# Substitutions in an antibody Fv against a rhodanese domain

The target is a rhodanese domain-containing protein from Bacillales.

Target sequence: MVKKITPKELHFMLQGEEKVMVLDVRAEEKFHQFHIEEPNVESCNIPKTTIFGLEESGDELSLPKSREVVVTCTTGNSAAKCADILDRQNYQVILLEGGITAWKEYLKSLEDE

Starting Fv, numbered sequentially along each chain: VH: DVQLQESGPGLVKPSQSLSLTCSVTGYSIIIGFYWNWIRQFPGNKLEWMGYIAYRGKTGYNPSLKNRVSITRDTSKNQFFLKLNSVTAEDTARYYCTRGFYYLAYWGQGTLVTVSA VL: DIVMTQSQKFMSTSVGDRVSITCKASQNVESFLAWYQQKPGQSPKLLIYSASNRYTGVPDRFTGSGSGTDFTLTINNMKSEDLADYFCQQSYNTPLTFGAGTKLELK

Folding the sequences together gives this model.
Amino acid sequence: MVKKITPKELHFMLQGEEKVMVLDVRAEEKFHQFHIEEPNVESCNIPKTTIFGLEESGDELSLPKSREVVVTCTTGNSAAKCADILDRQNYQVILLEGGITAWKEYLKSLEDE
Amino acid sequence: DVQLQESGPGLVKPSQSLSLTCSVTGYSIIIGFYWNWIRQFPGNKLEWMGYIAYRGKTGYNPSLKNRVSITRDTSKNQFFLKLNSVTAEDTARYYCTRGFYYLAYWGQGTLVTVSA
Amino acid sequence: DIVMTQSQKFMSTSVGDRVSITCKASQNVESFLAWYQQKPGQSPKLLIYSASNRYTGVPDRFTGSGSGTDFTLTINNMKSEDLADYFCQQSYNTPLTFGAGTKLELK
């Protein structure tokens, strides 16, 4: 079963010294409108349709297998499916619980109204 | 190396405003992290006053919300504390810090005395 | 607000002792807990973050333990330079809050 983290846990990781790789599996258009852009984030975008096809195609992604990759989408459902596929392909994946939506809500909760 | 240094008047009269500057070297305050003000009272009690985040948003201790503001000058890599309507109870050593989940970088602190 | 309670305001100890300082949170803070050391005339210095992780440069005689509401900082083989005030701090929710501190003193 793929490991999960909350937005608070991701934010904690981002306060450290090491970079965190974040894979966004939404469509390219949505990625360009908004994605997680933090100083310690290495963002990349691979649409879920490319990942869904991996087991059929046998292709290799431009993602490292030697580092953990946090996988996200809008609400986490597509990212969970993508994470399962990537895990079977021997990628080290972590699912961001609640996706971009939960991330935005968490950051907003840290601010004054 | 990241360094933080507090500066400002050490003596403030009651009912006036306390204003302090934190000068940061070795890291840009707009690149990352949370930039806090924390004070330490006589008797050693520590109180988090608030932060300004790297994106410019602020968060304040509710006990101080109506009196405190934190601002910055990104061109000078400085952030500021303003505390209004001070009383003798605001006498403390004021620190600026970097962090949120843990505070690894602290300034030396500056003593502010509120006295007539 | 999450209240952090350090029930021991003072602790008498001797060089070489094992010392345990406790901290209790008024609600579950998971592992969002840090420990600081402060010597007279100095700023607080981070010792432990995330309840049990030693910060860079902190001697291994300092260990943190606990999760949820009950936390302990342990100093094994106490040294004279460890005579200081010790504070816990939660970062689970704002406002960030500190314990009142525990001062280690020689017997």
């Amino acid at each position: 079963m793929v490991k999960k983290i909350t937005p608070k846990e991701l934010h904690f990781m981002l306060q450290g010294e090491e970079k965190v790789m974040v894979l966004d599996v939404r469509a390219e258009e949505k990625f360009h409108q908004f994605h997680i852009e933090e100083p310690n984030v290495e963002s990349c975008n691979i649409p879920k349709t490319t990942i869904f096809g991996l087991e059929e195609s046998g292709d290799e992604l431009s993602l490292p297998k030697s580092r953990e990759v946090v996988v996200t989408c809008t609400t986490g459902n597509s990212a969970a499916k993508c994470a399962d596929i990537l895990d079977r392909q021997n990628y080290q994946v972590i699912l961001l619980e609640g996706g971009i939506t939960a991330w935005k809500e968490y950051l907003k909760s840290l601010e004054d109204e | 190396d990241v360094q933080l240094q507090e500066s400002g008047p050490g003596l403030v009269k009651p009912s006036q405003s306390l204003s302090l500057t934190c000068s940061v070297t070795g890291y840009s305050i707009i690149i990352g992290f949370y930039w806090n003000w924390i004070r330490q009272f006589p008797g050693n009690k520590l109180e988090w006053m608030g932060y300004i985040a790297y994106r410019g948003k602020t968060g304040y201790n509710p006990s101080l919300k109506n009196r405190v503001s934190i601002t910055r000058d990104t061109s000078k890599n400085q952030f500021f504390l303003k505390l209004n309507s001070v009383t003798a109870e605001d006498t403390a050593r004021y620190y600026c810090t970097r962090g949120f989940y843990y505070l690894a970088y602290w300034g030396q602190g500056t003593l502010v005395t509120v006295s007539a | 607000d999450i209240v952090m309670t350090q029930s021991q305001k003072f602790m008498s100890t001797s060089v070489g002792d094992r010392v345990s300082i406790t901290c209790k949170a008024s609600q579950n803070v998971e592992s969002f807990l840090a420990w600081y050391q402060q010597k007279p005339g100095q700023s607080p210095k981070l010792l432990i973050y995330s309840a049990s992780n030693r910060y860079t440069g902190v001697p291994d005689r300092f260990t943190g333990s606990g999760s949820g509401t009950d936390f302990t900082l342990t100093i094994n083989n106490m040294k004279s330079e460890d005579l200081a005030d010790y504070f816990c701090q939660q970062s689970y929710n704002t406002p960030l809050t500190f314990g009142a501190g525990t001062k280690l003193e020689l017997k």

None of these binders has been made or assayed; all structures and outcomes are predictions.

## The heavy-chain loops

The first variant changes G to E at position 59 in heavy-chain CDR-H2. The starting design has no reliable placement on the target, so its contacts are unknown. The variant scores below it and is no easier to place, leaving the cause open.

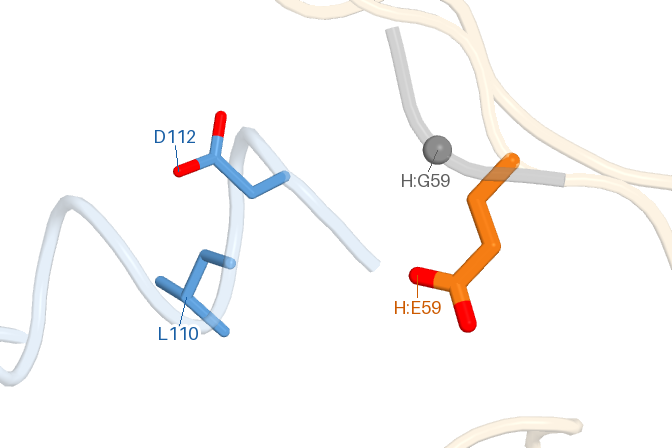
Heavy-chain G (gray) to E (orange) at position 59, with target L110 and D112 in blue. Only one of the repeated predictions is pictured each time, with dashes for its possible hydrogen bonds; the text goes by what most predictions agree on, which may be fewer bonds.

In CDR-H3, the substitution is Y to V at heavy-chain position 102. Predicted affinity falls. A small branched side chain replaces an aromatic ring, but there is no dependable pose to show what is lost.

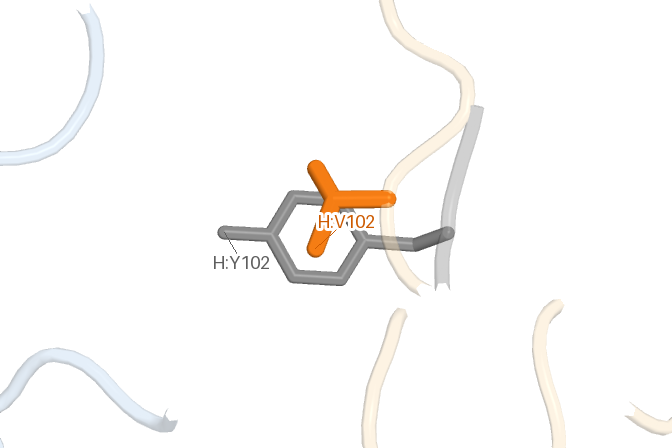
Heavy-chain Y to V at position 102, with the earlier binder laid onto the new pose.

In CDR-H1, a variant takes Y to P at heavy-chain position 34. The modelled interaction gets weaker, and the pose remains uncertain. Proline removes the aromatic ring and restricts the backbone, either of which could be responsible.

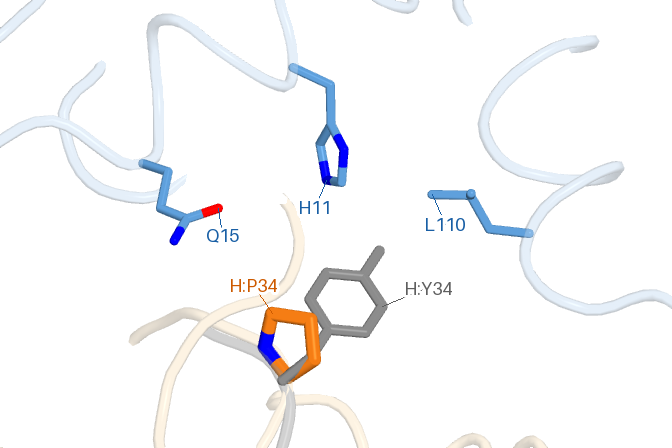
Heavy-chain Y to P at position 34, with target H11, Q15 and L110.

Next comes Y to S at heavy-chain position 102. This variant scores below the starting design, again without a trustworthy pose. Since both valine and serine do worse, the size or ring of tyrosine may matter here.

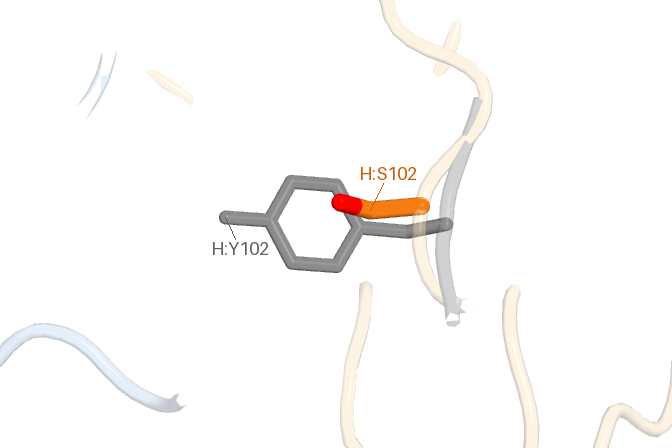
Heavy-chain Y to S at position 102, with the earlier binder laid onto the new pose.

The neighboring substitution is Y to F at heavy-chain position 101, whose original contacts are also unknown. Predicted affinity rises, and this variant becomes the working design. A pose now emerges: F101 lies against target K8, H11 and F12, while its backbone hydrogen-bonds to target Q15. Phenylalanine probably suits this helical patch because it can meet two rings and the hydrocarbon stem of a lysine without burying a hydroxyl.

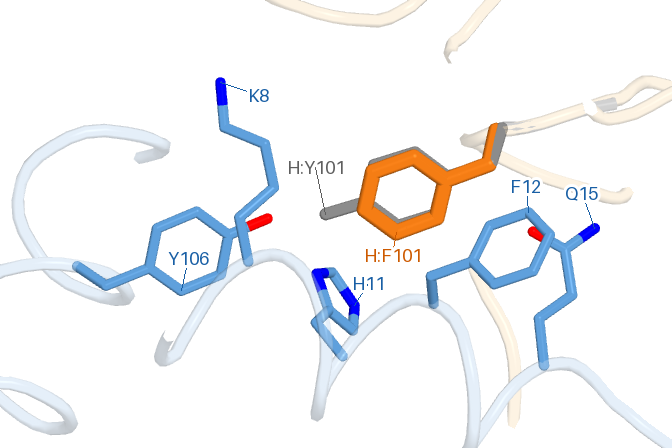
Heavy-chain Y to F at position 101, with target K8, H11, F12, Q15 and Y106.

## In and around CDR-H3

Heavy-chain Y51, in CDR-H2, rests on target L110 and hydrogen-bonds to its backbone. With Y to H at position 51, predicted affinity is about unchanged, and tyrosine stays. Histidine keeps the hydrogen bond but loses the packing. A new bond from the backbone of heavy-chain Y60 to target D112 may compensate.

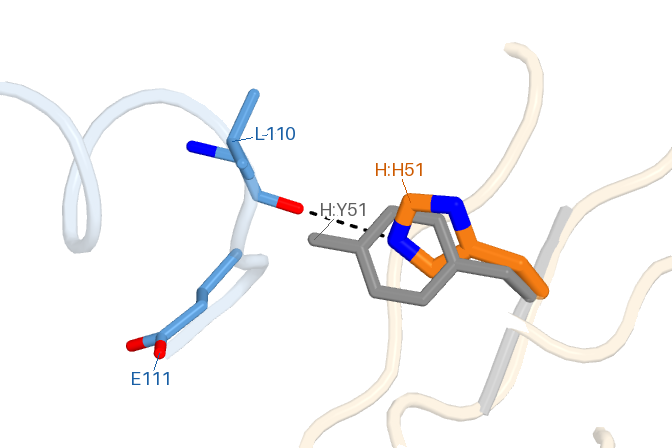
Heavy-chain Y to H at position 51, with target L110 and E111.

Light-chain T94, in CDR-L3, makes no consistent contact with the target. Changing T to Y at position 94 makes the modelled interaction much weaker. The Fv can no longer be placed reliably, perhaps because the large ring crowds the edge of the interface.

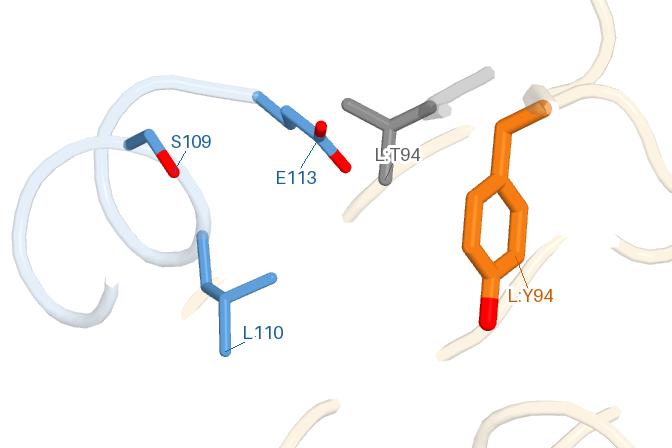
Light-chain T to Y at position 94, with target S109, L110 and E113.

Within CDR-H3, heavy-chain G99 only grazes target Q15. The variant with G to Y at position 99 scores far below the working design and loses its defined pose. The loop may need glycine's small size or backbone freedom to position the aromatic residues that follow.

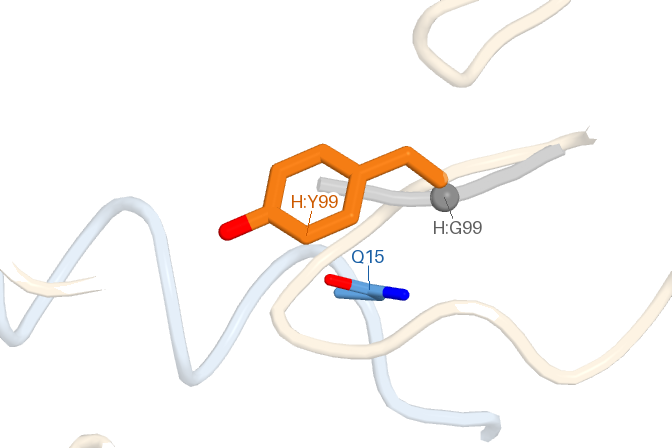
Heavy-chain G to Y at position 99, laid onto the earlier design's pose, with target Q15.

Another variant changes Y to K at heavy-chain position 51, replacing the side chain that packs against and hydrogen-bonds to target L110. Predicted affinity falls, and the placement becomes uncertain. Given that histidine is tolerated, a flat ring seems to fit better than a flexible, charged chain.

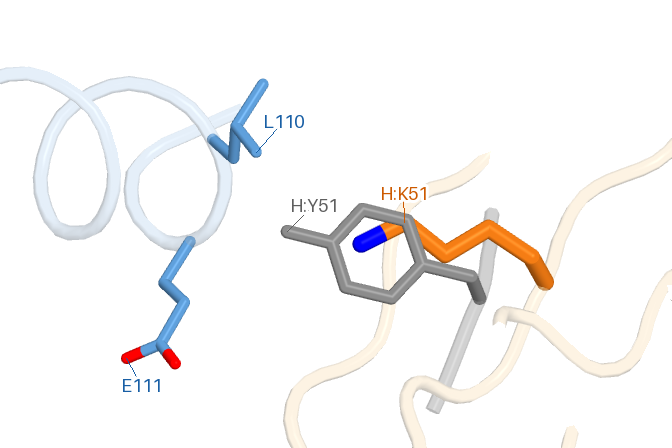
Heavy-chain Y to K at position 51, with target L110 and E111.

In the light-chain framework, Y49 sits against target F12. With Y to W at position 49, the modelled interaction gets weaker. No reliable pose remains; one possibility is that the larger indole does not fit beside F12.

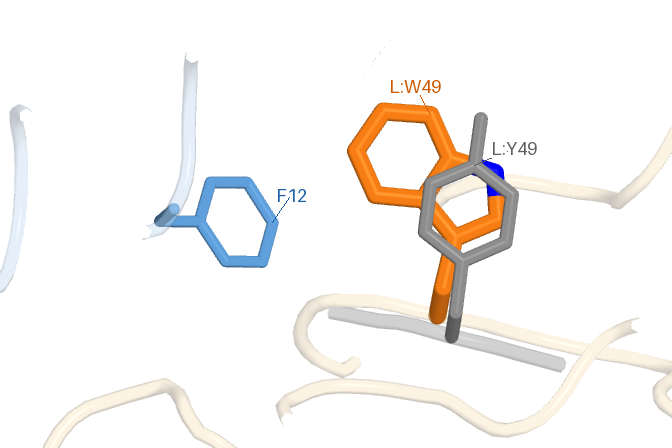
Light-chain Y to W at position 49, with target F12.

## CDR-H1 and the light-chain loops

One variant combines F to Y at heavy-chain position 33 with T to S at light-chain position 94. The phenylalanine, in CDR-H1, packs against target Q15, while the threonine has no lasting contact. The pair scores above the working design, and both substitutions are carried forward.

Heavy-chain Y33 still meets Q15, and light-chain S94 brushes target E113. Elsewhere, target E17 gains a salt bridge with heavy-chain R98 and a hydrogen bond with heavy-chain Y105, while the backbone bond between heavy-chain T58 and target D112 is lost. The E17 contacts may explain the gain, but neither substitution can be credited alone.

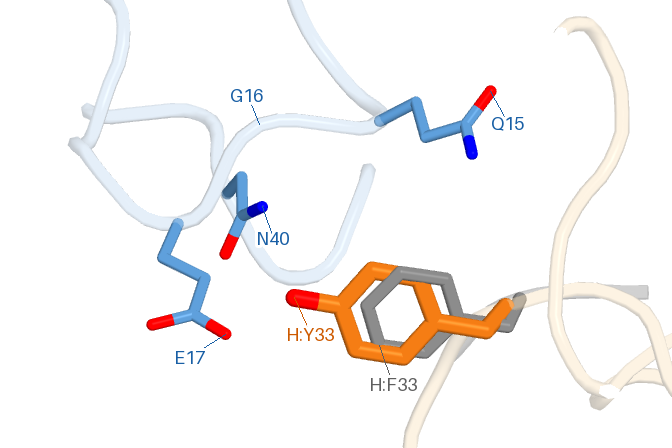
Heavy-chain F to Y at position 33, with target Q15, G16, E17 and N40.

Light-chain F32, in CDR-L1, lies against target K8 and F12. On changing F to Y at position 32, predicted affinity rises, and tyrosine joins the working design. It touches the same residues, so the contacts do not explain the gain. Its hydroxyl may simply suit the polar surroundings of K8.

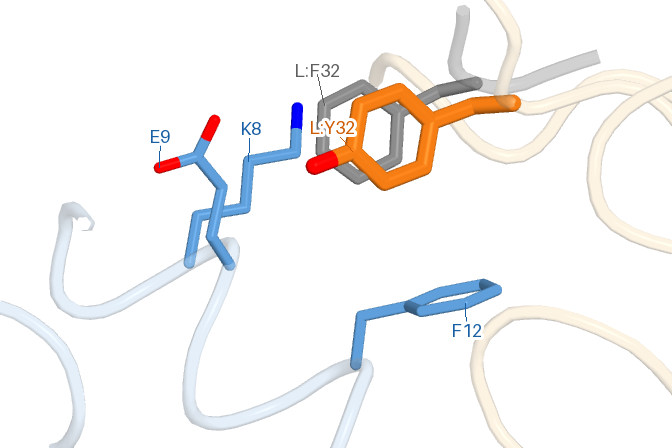
Light-chain F to Y at position 32, with target K8, E9 and F12.

In CDR-L2, light-chain S50 also packs against target F12. With S to G at position 50, the modelled interaction gets stronger, and the substitution is kept. Glycine makes only slight contact with F12. Removing the serine side chain may let the surrounding aromatic residues settle better, or avoid burying a polar group.

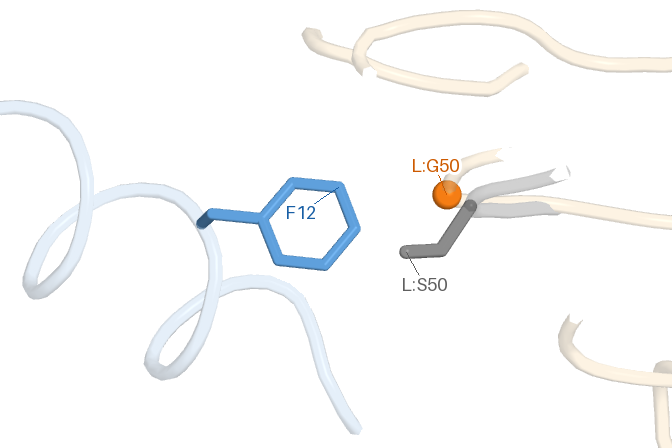
Light-chain S to G at position 50, with target F12.

## The heavy-chain loops and CDR-L3

In the current working design, heavy-chain Y51 hydrogen-bonds to the backbone of target L110. Repeating Y to H at position 51 gives a variant that scores about level and is not adopted. Histidine now only skims L110, and heavy-chain Y105 loses its bond to target E17. These losses cost little, suggesting that neither hydrogen bond is decisive.

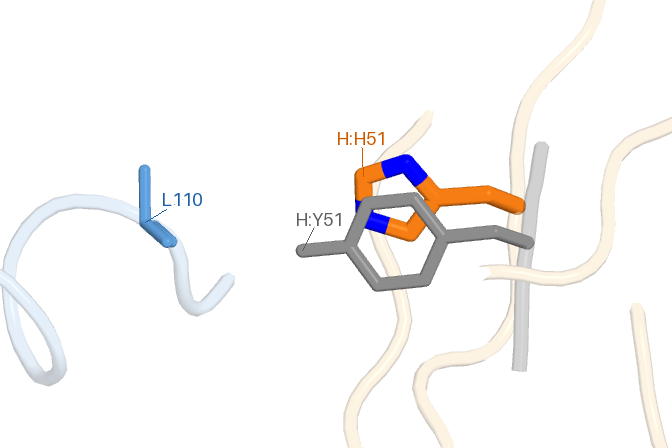
Heavy-chain Y to H at position 51, with target L110.

Another variant pairs Y to M at heavy-chain position 102 with S to N at light-chain position 91. The tyrosine lies against target F12 and Q15 and bonds to Q15 through its backbone; the CDR-L3 serine just reaches target K8. Predicted affinity falls sharply.

Methionine only grazes target Q15 and G16, and asparagine holds no steady contact. Heavy-chain Y33 loses its packing on Q15, heavy-chain F100 its backbone bond to Q15, and heavy-chain R55 its salt bridge with target E38. New contacts do not compensate: heavy-chain Y54 with E38, heavy-chain F101 with Q15, and light-chain T56 with target E17. Losing the ring is a plausible cause, consistent with the valine and serine variants, but the asparagine may contribute.

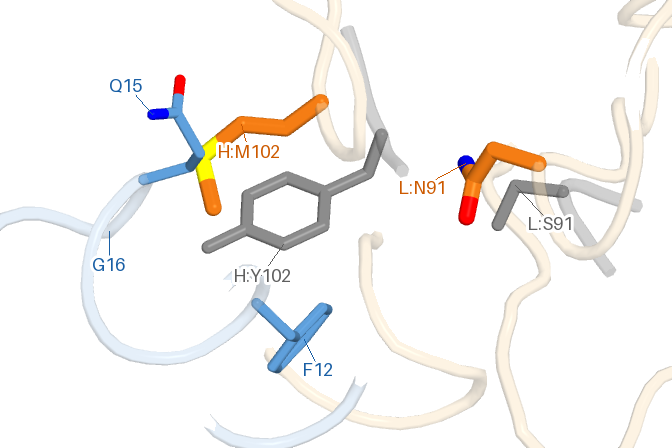
Heavy-chain Y to M at position 102 and light-chain S to N at position 91, with target F12, Q15 and G16.

In CDR-H1, heavy-chain I31 lightly touches target P39. Changing I to S at position 31 leaves the modelled interaction about as strong, and isoleucine is retained. Serine makes the same marginal contact, so this side chain probably contributes little.

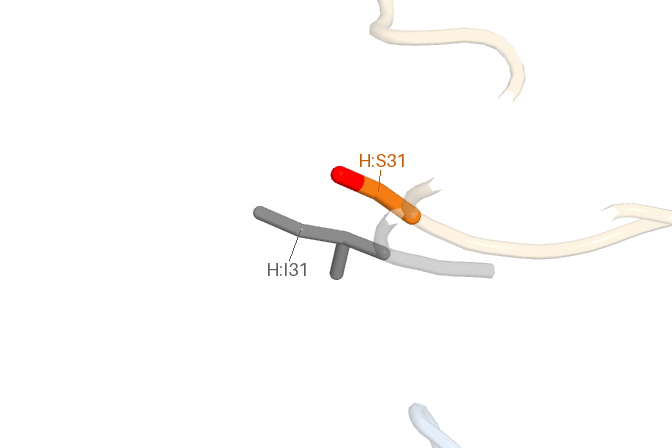
Heavy-chain I to S at position 31.

## The whole interface

The best design carries heavy-chain Y33 and F101 with light-chain Y32, G50 and S94. It scores far above the starting design, and its interface is predicted with moderate confidence.

Final Fv: VH: DVQLQESGPGLVKPSQSLSLTCSVTGYSIIIGYYWNWIRQFPGNKLEWMGYIAYRGKTGYNPSLKNRVSITRDTSKNQFFLKLNSVTAEDTARYYCTRGFFYLAYWGQGTLVTVSA VL: DIVMTQSQKFMSTSVGDRVSITCKASQNVESYLAWYQQKPGQSPKLLIYGASNRYTGVPDRFTGSGSGTDFTLTINNMKSEDLADYFCQQSYNSPLTFGAGTKLELK

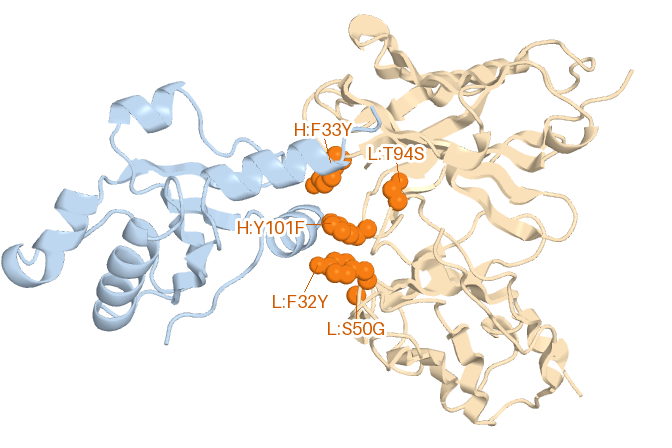
The final complex, with the target pale blue, the binder pale orange and the substituted side chains as orange spheres.

The predictions favor aromatic side chains around target K8, H11, F12 and Q15. Heavy-chain F100, F101 and Y102 form the center, each packing against this helix and hydrogen-bonding to Q15 through its backbone. Heavy-chain Y33 and Y34 and light-chain Y32 and Y49 surround them. Phenylalanine is preferred at heavy-chain position 101, tyrosine at light-chain position 32, and glycine at light-chain position 50.

Polar contacts extend the modelled interface. Heavy-chain Y54 and R55 engage target E38, heavy-chain Y105 meets target E17, and the backbones of heavy-chain T58 and Y60 bond to target D112. Beside target L110, heavy-chain position 51 accepts tyrosine or histidine.

The predictions disfavor bulky rings at heavy-chain position 99 and light-chain position 94, and tryptophan at light-chain position 49. Among the other heavy-chain positions, they argue against proline at 34, lysine at 51, glutamate at 59 and removing the ring at 102.